# An antibody Fv against a Polynucleobacter winged helix protein

The binder covers a surface built around a short stretch of strand, its adjoining loop and the edges of nearby helices. This surface belongs to a winged helix DNA-binding domain-containing protein from Polynucleobacter, and the sequence here may be just one domain of it.

Target: MGNTYLRFFRLMSAINNPAFPTLDDTSRKILEVVSAEAYLSNRYLTVKQLIEMNALGSKANLHSRLLGLVESGYIKLVPQSDARYKDIIPTAKTKKYFDTLSKAIKKSLEA

Starting Fv: VH: QVQLQQSGAEVKKPGESLKISCEASGYSFTSGWIGWVRQMPGKGLEWMGIIYPGDSYKRYSPPFQGQVTITADRSITTAYLEWSSLKASDTAMYYCARINLSGDNWILDPWGQGTLVTVSS VL: DIQMTQSPDSLAVSLGERATINCESSQTLYDDLNDKNYLAWYQQKPGQPPKLLISWASDRASGVPDRFSGSGSGTSFTLTISSLQAEDVAVYYCQQYFSTPWTFGQGTRLEIK

The predicted pose of the binder on its target:
């Protein structure tokens, strides 16, 4: 019967599945956290809220990775009227990314 | 090689409608922002608004909210600025610009060549 | 809204001399999030669209000559042209991108004396 998580892990491998974009571990974690809040909780994290999540990494590293996700088109930053806060909003590219992962989870269950 | 090509100069009368265009090339149109800037004759620069063509999300600077409409057509990588009823005070140069998000900044680079709109009776 | 005030409104400087343009914001443009000042400088030559010169208060854009430098922090910023050349005749604008609405200074006209 094999382990379902290990089958999923193999499907997630960027080397073995060209449908998955190449993201480093920190960028992927940021995208997961931001997207879970947006899609499951119907609210957007701000840049300030994200970079203060020290379990994910240092402020400087998180901010750098966040800007990389902006450059790559996974998220957009939308300024609030208060200049200190910018909302992190997942794009359609992000939705497609997680839809692809969701298909991999379903496939791992069917084996 | 990012380029923004704007539509030509316009001469209009008060009350007429107008839609000017900004055709983008050389980058992923749906992954970036386009901004519009007004420059009244002999005056400085005023930010009018921005659009994210990927989903048509837009924001207007407060003086322009309800005064103009910003749209985009992803199929021809073109952004638009539209007036339903022009006023003489709309006489100005209008620029589109790409918002260069390198490093979380909202700078304008590059700029289109500008579209001169003249509104007179 | 953050008001941006440039000084002087115009200046004339001899070829090869230093030109200094100041920009003051009504609020700080410093963000401790990334330790950066959210200020840009643009050059607009006669009959041309604006062109980006400086971002983050001090970072020259690609292709901008070394004679252009930006400095300052918080609410007070300076654009310096160390050795004025004929092609530098233009109007110069500062812009804040710290908060919406993003605003520009009124412009500084630079002429050859």
């Amino acid at each position: 019967m094999g382990n379902t998580y290990l089958r999923f892990f193999r499907l997630m491998s960027a080397i073995n599945n060209p449908a998955f974009p190449t993201l480093d571990d920190t960028s992927r974690k940021i995208l997961e956290v931001v997207s879970a809040e947006a899609y499951l909780s119907n609210r957007y994290l701000t840049v300030k809220q994200l970079i203060e999540m020290n379990a994910l990494g240092s402020k400087a590293n998180l901010h750098s990775r966040l800007l990389g996700l902006v450059e790559s088109g996974y998220i957009k930053l939308v300024p609030q009227s208060d200049a200190r806060y910018k909302d992190i909003i997942p794009t359609a590219k992000t939705k497609k990314y997680f839809d692809t992962l969701s298909k991999a989870i379903k496939k791992s269950l069917e084996a | 090689q990012v380029q923004l090509q704007q539509s030509g100069a316009e001469v209009k009368k008060p009350g007429e409608s107008l839609k000017i265009s900004c055709e983008a090339s050389g980058y992923s149109f749906t992954s970036g922002w386009i901004g519009w800037v007004r420059q009244m004759p002999g005056k400085g620069l005023e930010w009018m608004g921005i659009i994210y063509p990927g989903d048509s999300y837009k924001r207007y600077s407060p003086p322009f909210q309800g005064q103009v409409t910003i749209t985009a057509d992803r199929s021809i990588t073109t952004a638009y600025l539209e007036w339903s009823s022009l006023k003489a005070s709309d006489t100005a140069m209008y620029y589109c610009a790409r918002i260069n998000l390198s490093g979380d900044n909202w700078i304008l680079d590059p700029w289109g060549q500008g579209t001169l709109v003249t509104v007179s009776s | 809204d953050i008001q941006m005030t440039q000084s002087p409104d115009s200046l004339a400087v001899s070829l090869g001399e230093r030109a200094t343009i100041n920009c003051e914001s009504s609020q700080t443009l410093y963000d401790d999030l990334n330790d950066k000042n959210y200020l840009a400088w643009y050059q607009q030559k006669p009959g041309q669209p604006p062109k980006l010169l400086i971002s983050w208060a001090s970072d020259r854009a690609s292709g901008v000559p070394d004679r252009f430098s930006g400095s300052g922090s918080g609410t007070s910023f300076t654009l310096t042209i160390s050795s004025l050349q004929a092609e530098d005749v233009a109007v110069y604008y500062c812009q804040q991108y710290f908060s919406t609405p993003w605003t520009f200074g009124q412009g500084t006209r630079l002429e050859i004396k």

Numbering runs sequentially along each chain, with no antibody scheme. Binder residues are labelled heavy or light, and the others belong to the target. All structures and outcomes here are computed, and none has been tested at the bench.

At the start, heavy Trp33, Tyr52 and Tyr57 lie against the target strand around Lys76 and Val78, while heavy Trp106 and light Thr100 and Trp102 gather at the target's Pro79. Each variant is compared with the parent sequence, meaning the best design up to that point.

## 1. Heavy aspartate 104 to lysine

Changing heavy aspartate 104 to lysine is predicted to diminish binding sharply. In the parent, this CDR-H3 aspartate rests against the target's Lys86, whereas the variant cannot be placed reliably. Putting one positive charge beside another is a likely cause.

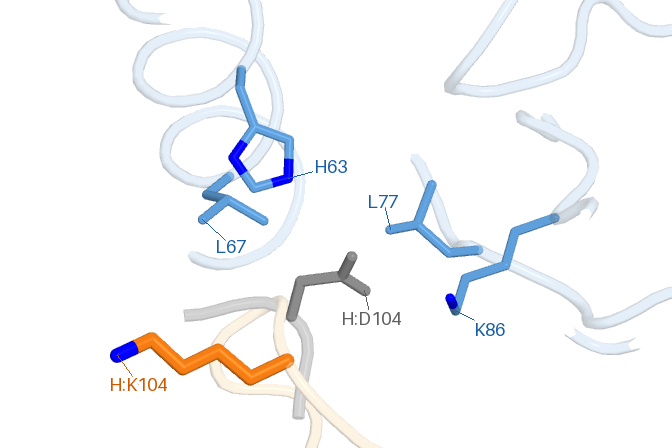
Heavy aspartate 104 to lysine near target His63, Leu67, Leu77 and Lys86, with the old side chain gray, the new one orange and target residues blue. Each close-up shows one of several predicted models, with close polar atoms joined by dashes; the text counts only contacts that most of the models share.

## 2. Heavy serine 31 to arginine

With heavy serine 31 changed to arginine, the Fv is expected to be a much weaker binder. The serine, in CDR-H1, only grazes the target's Gly73, and with arginine the binding mode becomes uncertain. A long, charged side chain may not fit so close to the target backbone.

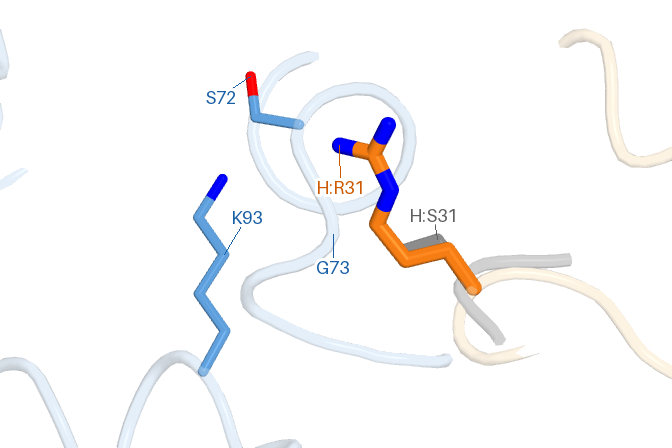
Heavy serine 31 to arginine, with target Ser72, Gly73 and Lys93.

## 3. Light phenylalanine 98 to aspartate

Mutating light phenylalanine 98 to aspartate is predicted to be very damaging. The CDR-L3 phenylalanine makes only slight contact with the target's Ala83, yet no dependable complex emerges without it. The ring may support the binder's own loop, or the new carboxylate may sit poorly near the target's Asp82.

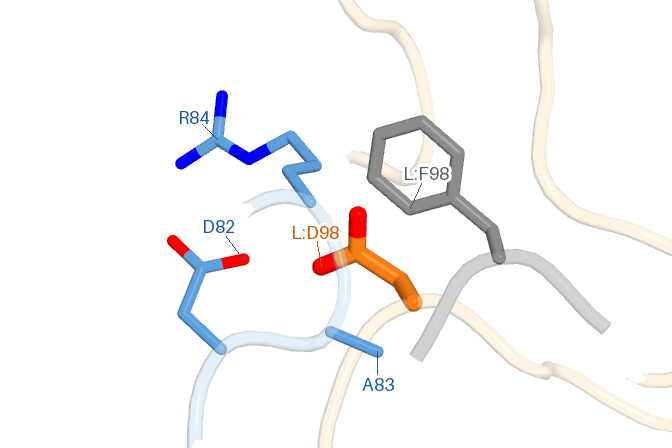
Light phenylalanine 98 to aspartate, with target Asp82, Ala83 and Arg84.

## 4. Light serine 99 to asparagine

Light serine 99 to asparagine is predicted to be tolerated, leaving binding about the same. The serine brushes the target's Ala83, and the longer amide also reaches Ser81 and Asp82, though just as lightly. Elsewhere, heavy Trp33 gains a hydrogen bond to the Leu77 backbone and heavy Asp104 a salt bridge with Lys86. These bring no net benefit, so the parent sequence stays.

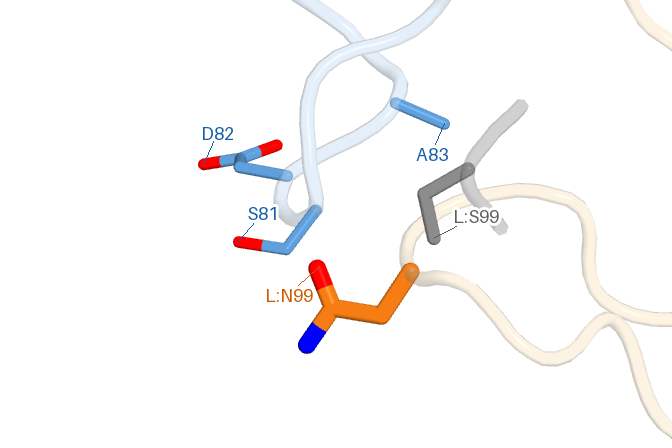
Light serine 99 to asparagine, with target Ser81, Asp82 and Ala83.

## 5. Heavy tyrosine 52 to arginine and light serine 99 to phenylalanine

A variant combining heavy tyrosine 52 to arginine with light serine 99 to phenylalanine is predicted to bind far more weakly. It has no trustworthy placement on the target. The CDR-H2 tyrosine packs against the target's Lys76 and Thr91, where arginine would bring like charges together, while phenylalanine adds bulk beside Ala83. Either could be responsible.

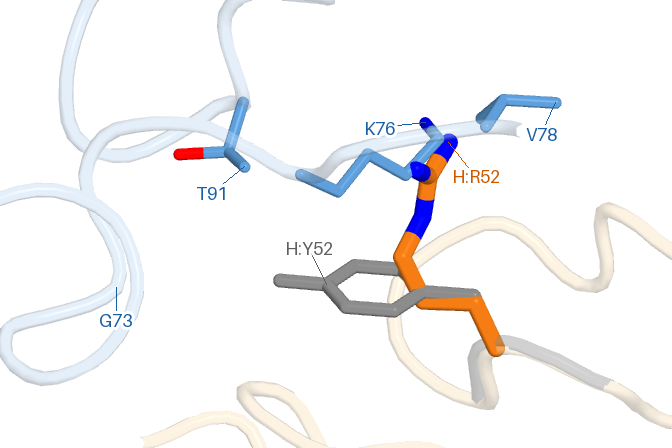
Heavy tyrosine 52 to arginine, with the variant laid onto the parent's pose and target Gly73, Lys76, Val78 and Thr91 drawn.

## 6. Light serine 99 to aspartate

Replacing light serine 99 with aspartate is predicted to diminish binding greatly. The serine's glancing contact with Ala83 gives way to a complex too uncertain to interpret. Asparagine is nearly the same shape and is tolerated, which points to charge, probably repulsion from the target's Asp82.

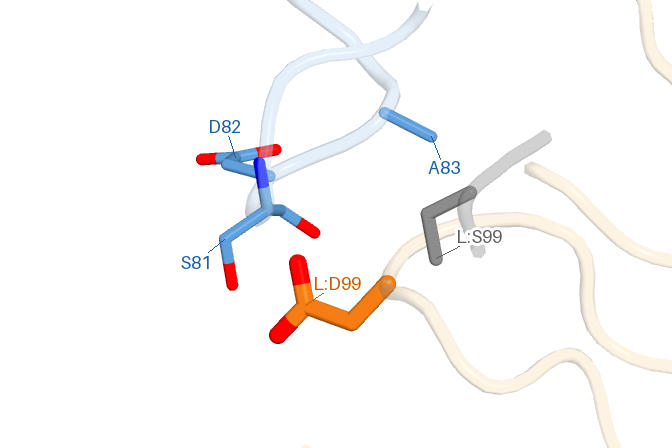
Light serine 99 to aspartate, with target Ser81, Asp82 and Ala83.

## 7. Light phenylalanine 98 to tyrosine and threonine 100 to isoleucine

Together, light phenylalanine 98 to tyrosine and threonine 100 to isoleucine are predicted to boost binding. Where phenylalanine only skimmed the target's Ala83, tyrosine forms a main-chain hydrogen bond with it, and also packs against and hydrogen bonds to Arg84. Isoleucine keeps the threonine's contact with Pro79 and adds a main-chain hydrogen bond to Ser81.

CDR-L3 thus appears to settle more closely along the target loop, although the credit cannot be divided between the mutations. Heavy Asp104 also gains a salt bridge with Lys86, and heavy Tyr57 loses contact with Lys76. This variant becomes the parent sequence.

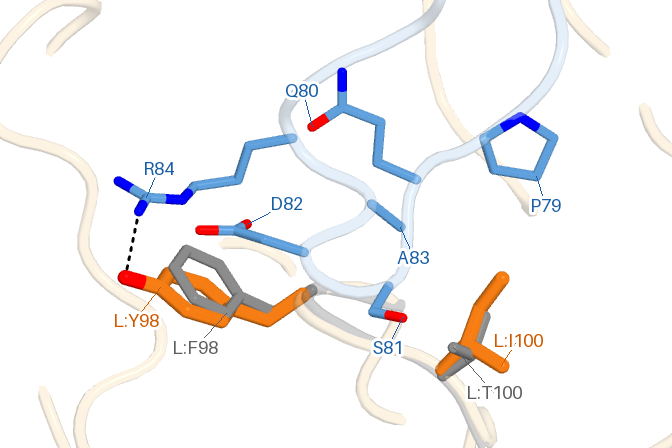
Light phenylalanine 98 to tyrosine and threonine 100 to isoleucine, with the old binder laid onto the new pose beside target Pro79 through Arg84.

## 8. Light isoleucine 100 to serine

Changing light isoleucine 100 to serine is expected to give a much weaker binder. The main-chain hydrogen bond to the target's Ser81 survives, but this residue no longer packs on Pro79. Heavy Arg59 picks up contact with the proline, apparently without compensating. Nonpolar bulk at light position 100, which threonine partly supplies and serine lacks, seems to matter.

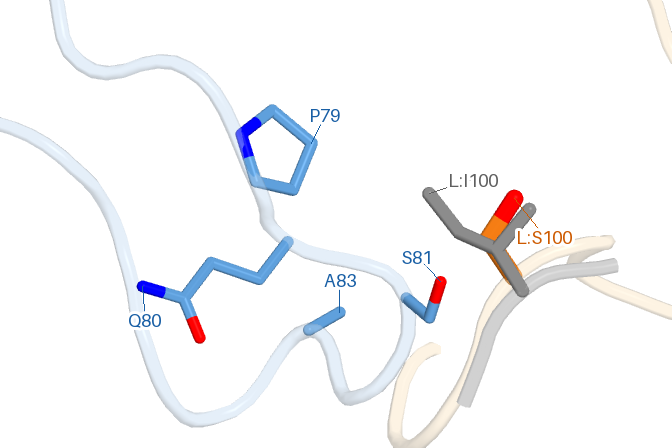
Light isoleucine 100 to serine, with target Pro79, Gln80, Ser81 and Ala83.

## 9. Heavy tyrosine 57 to valine and light isoleucine 100 to proline

Pairing heavy tyrosine 57 to valine with light isoleucine 100 to proline is predicted to be severely damaging. No convincing arrangement of the complex remains. Valine removes the ring that covers the target's Val78. Proline restricts the backbone and has no amide hydrogen, so it could upset both the bond to Ser81 and the packing on Pro79. The two effects cannot be separated.

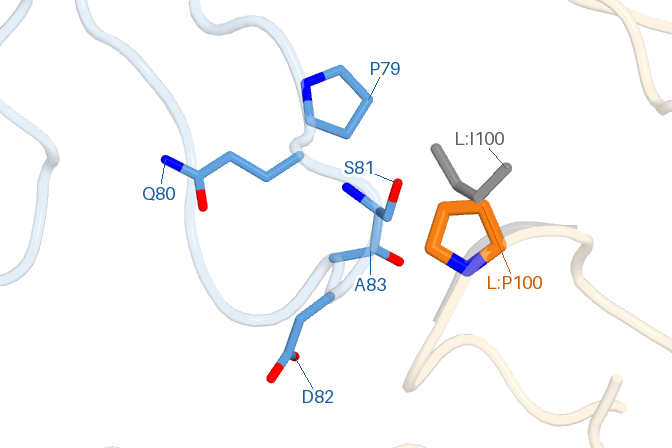
Light isoleucine 100 to proline, with the variant laid onto the parent's pose beside target Pro79 through Ala83.

## 10. Heavy aspartate 55 to tyrosine

With heavy aspartate 55 mutated to tyrosine, the Fv is predicted to bind much more weakly. This CDR-H2 aspartate forms a salt bridge with the target's Lys76, which a neutral ring cannot replace. The variant's position on the target is unresolved, consistent with that charge pair being an anchor.

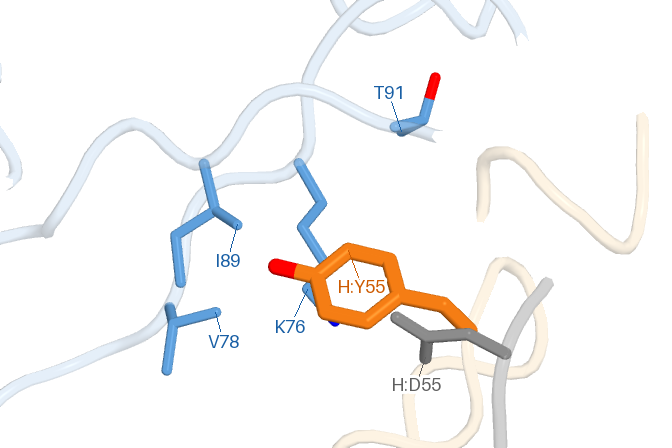
Heavy aspartate 55 to tyrosine, with the variant laid onto the parent's pose and target Lys76, Val78, Ile89 and Thr91 drawn.

## 11. Heavy serine 31 to leucine

Heavy serine 31 to leucine is predicted to diminish binding substantially. In this parent the serine lightly touches the target's Val70, Glu71 and Gly73. Leucine packs against Gly73, but across the interface light Asp31 loses its salt bridge with Lys48. The larger side chain may be nudging the whole Fv out of position.

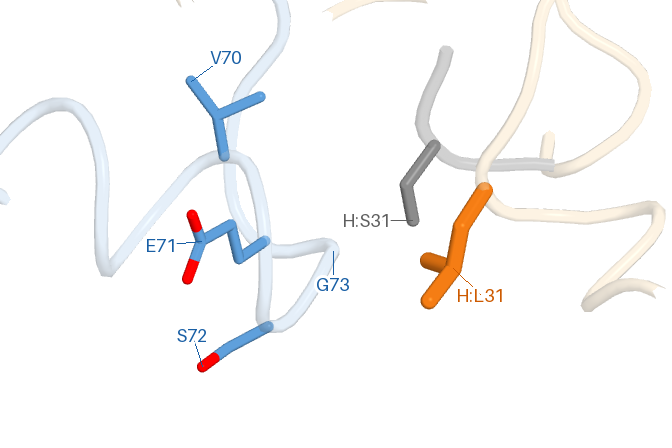
Heavy serine 31 to leucine, with target Val70, Glu71, Ser72 and Gly73.

## 12. Light aspartate 31 to glutamine

Mutating light aspartate 31 to glutamine is expected to make a far weaker binder. The CDR-L1 aspartate forms salt bridges with the target's Lys48 and Arg84 and also packs against the arginine. Glutamine is polar but uncharged, and the variant finds no well-defined binding mode. This basic patch appears to need an acid.

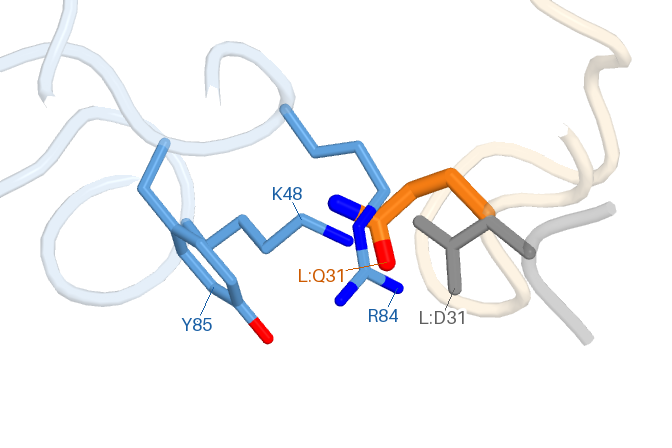
Light aspartate 31 to glutamine, with the variant laid onto the parent's pose and target Lys48, Arg84 and Tyr85 drawn.

## 13. Heavy tryptophan 106 to phenylalanine

Replacing heavy tryptophan 106 with phenylalanine is predicted to be advantageous. The CDR-H3 tryptophan lies against the target's Leu77, Pro79 and Lys86, and the smaller ring keeps only the last two. Heavy Ser31 gains a hydrogen bond to the Glu71 backbone, while heavy Asp104 loses its salt bridge with Lys86. These exchanges do not clearly explain the gain, though a compact ring may seat more easily. The mutation is carried forward.

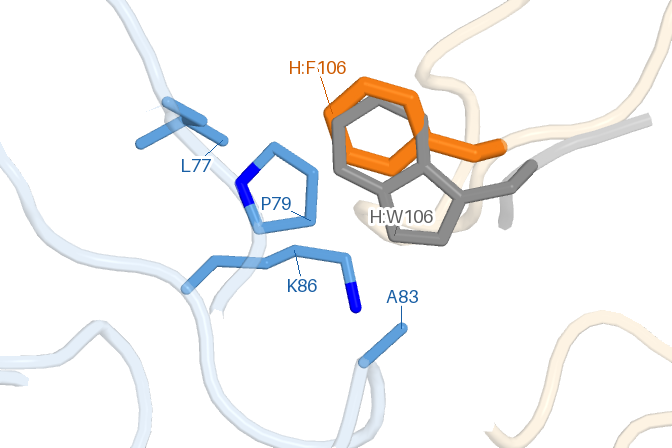
Heavy tryptophan 106 to phenylalanine, with target Leu77, Pro79, Ala83 and Lys86.

## 14. Light leucine 33 to asparagine and isoleucine 100 to glycine

The combination of light leucine 33 to asparagine and isoleucine 100 to glycine is predicted to bind far more weakly. Its docking is too uncertain to read contacts from. In the parent, the leucine just reaches the target's Lys48 and Tyr85, while the isoleucine covers Pro79 and bonds to Ser81 through its backbone. Given the serine result at position 100, glycine is a plausible culprit, but asparagine may contribute.

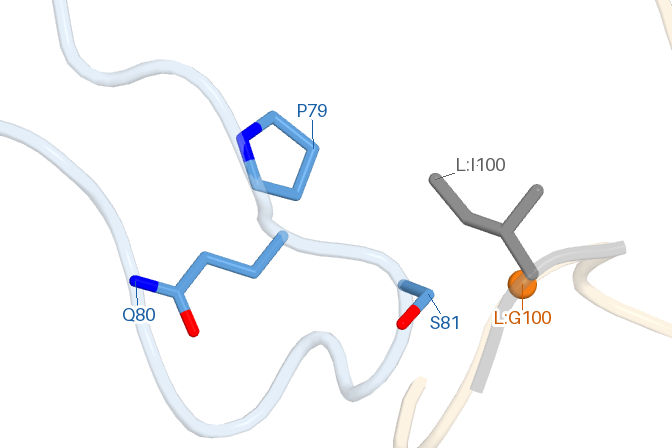
Light isoleucine 100 to glycine, with target Pro79, Gln80 and Ser81.

## 15. Heavy serine 31 to valine

With heavy serine 31 changed to valine, the Fv is predicted to bind more tightly. The serine's hydrogen bond to the target's Glu71 backbone is replaced by faint contacts with Val70, Glu71 and Gly73, and heavy Trp33 loses a hydrogen bond to the Leu77 backbone. The contacts alone do not account for the improvement. Valine may suit a shallow space that leucine and arginine overfill, although those were tried in earlier parents. It joins the parent sequence.

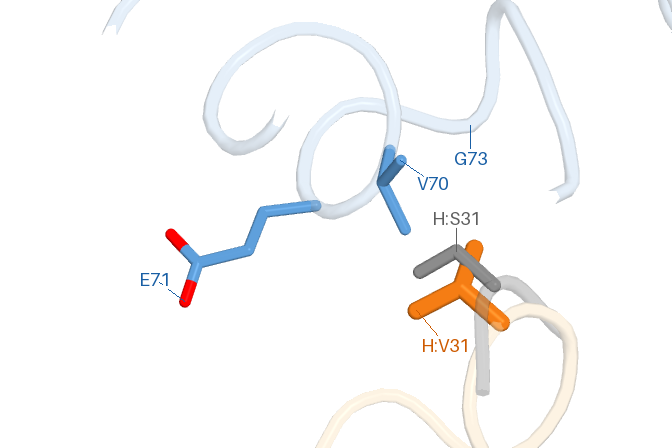
Heavy serine 31 to valine, with target Val70, Glu71 and Gly73.

## 16. Heavy aspartate 104 to phenylalanine and light tyrosine 97 to threonine

Heavy aspartate 104 to phenylalanine, made with light tyrosine 97 to threonine, is predicted to boost binding. The aspartate touches only the target's Lys86, through packing and a backbone hydrogen bond. Phenylalanine keeps both and reaches into a largely hydrophobic pocket lined by Val47, His63, Leu66, Leu67 and Leu77. Light position 97 grazes Ala83 both before and after.

Heavy Arg59 and light Tyr38 gain hydrogen bonds to Ser81 and Lys86 respectively, while light Asp31 loses its salt bridge with Arg84. Filling the pocket is the likeliest explanation, and would fit the poor showing of lysine there, but neither mutation is tested alone. Both are kept.

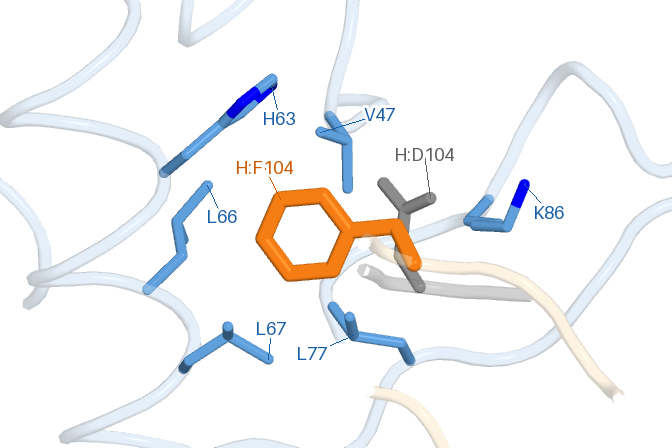
Heavy aspartate 104 to phenylalanine, with target Val47, His63, Leu66, Leu67, Leu77 and Lys86.

## What this target wants from a binder

Variant 16 is the best design overall and is expected to be a much stronger binder than the starting Fv, with a confidently modelled interface. It carries heavy Val31, Phe104 and Phe106, and light Thr97, Tyr98 and Ile100.

Final Fv: VH: QVQLQQSGAEVKKPGESLKISCEASGYSFTVGWIGWVRQMPGKGLEWMGIIYPGDSYKRYSPPFQGQVTITADRSITTAYLEWSSLKASDTAMYYCARINLSGFNFILDPWGQGTLVTVSS VL: DIQMTQSPDSLAVSLGERATINCESSQTLYDDLNDKNYLAWYQQKPGQPPKLLISWASDRASGVPDRFSGSGSGTSFTLTISSLQAEDVAVYYCQQTYSIPWTFGQGTRLEIK

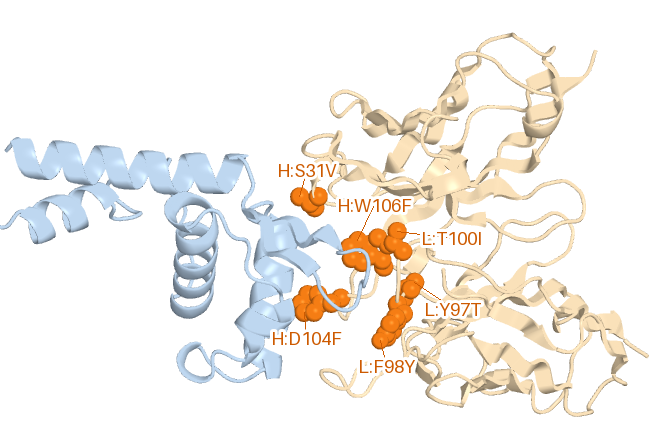
The final complex, with the target pale blue, the binder pale orange and side chains that differ from the start as orange spheres.

The predictions favor a nonpolar center. Phenylalanine at heavy 104 occupies the pocket between the target's helices and Leu77, while heavy Phe106 and light Ile100 and Trp102 surround Pro79. Heavy Trp33, Tyr52 and Tyr57 cover the neighboring strand, and a compact valine suits heavy 31 beside Glu71.

Around that center, they favor acids at heavy 55 and light 31, facing the target's Lys76 and Lys48. The favored CDR-L3 follows the target loop with main-chain hydrogen bonds to Ser81 and Ala83 and sets light Tyr98 against Arg84.

They disfavor removing either of those acids, adding negative charge at light 98 or 99 near the target's Asp82, placing lysine at heavy 104, lengthening heavy 31 to leucine or arginine, and trimming light 100 so that it no longer packs on Pro79.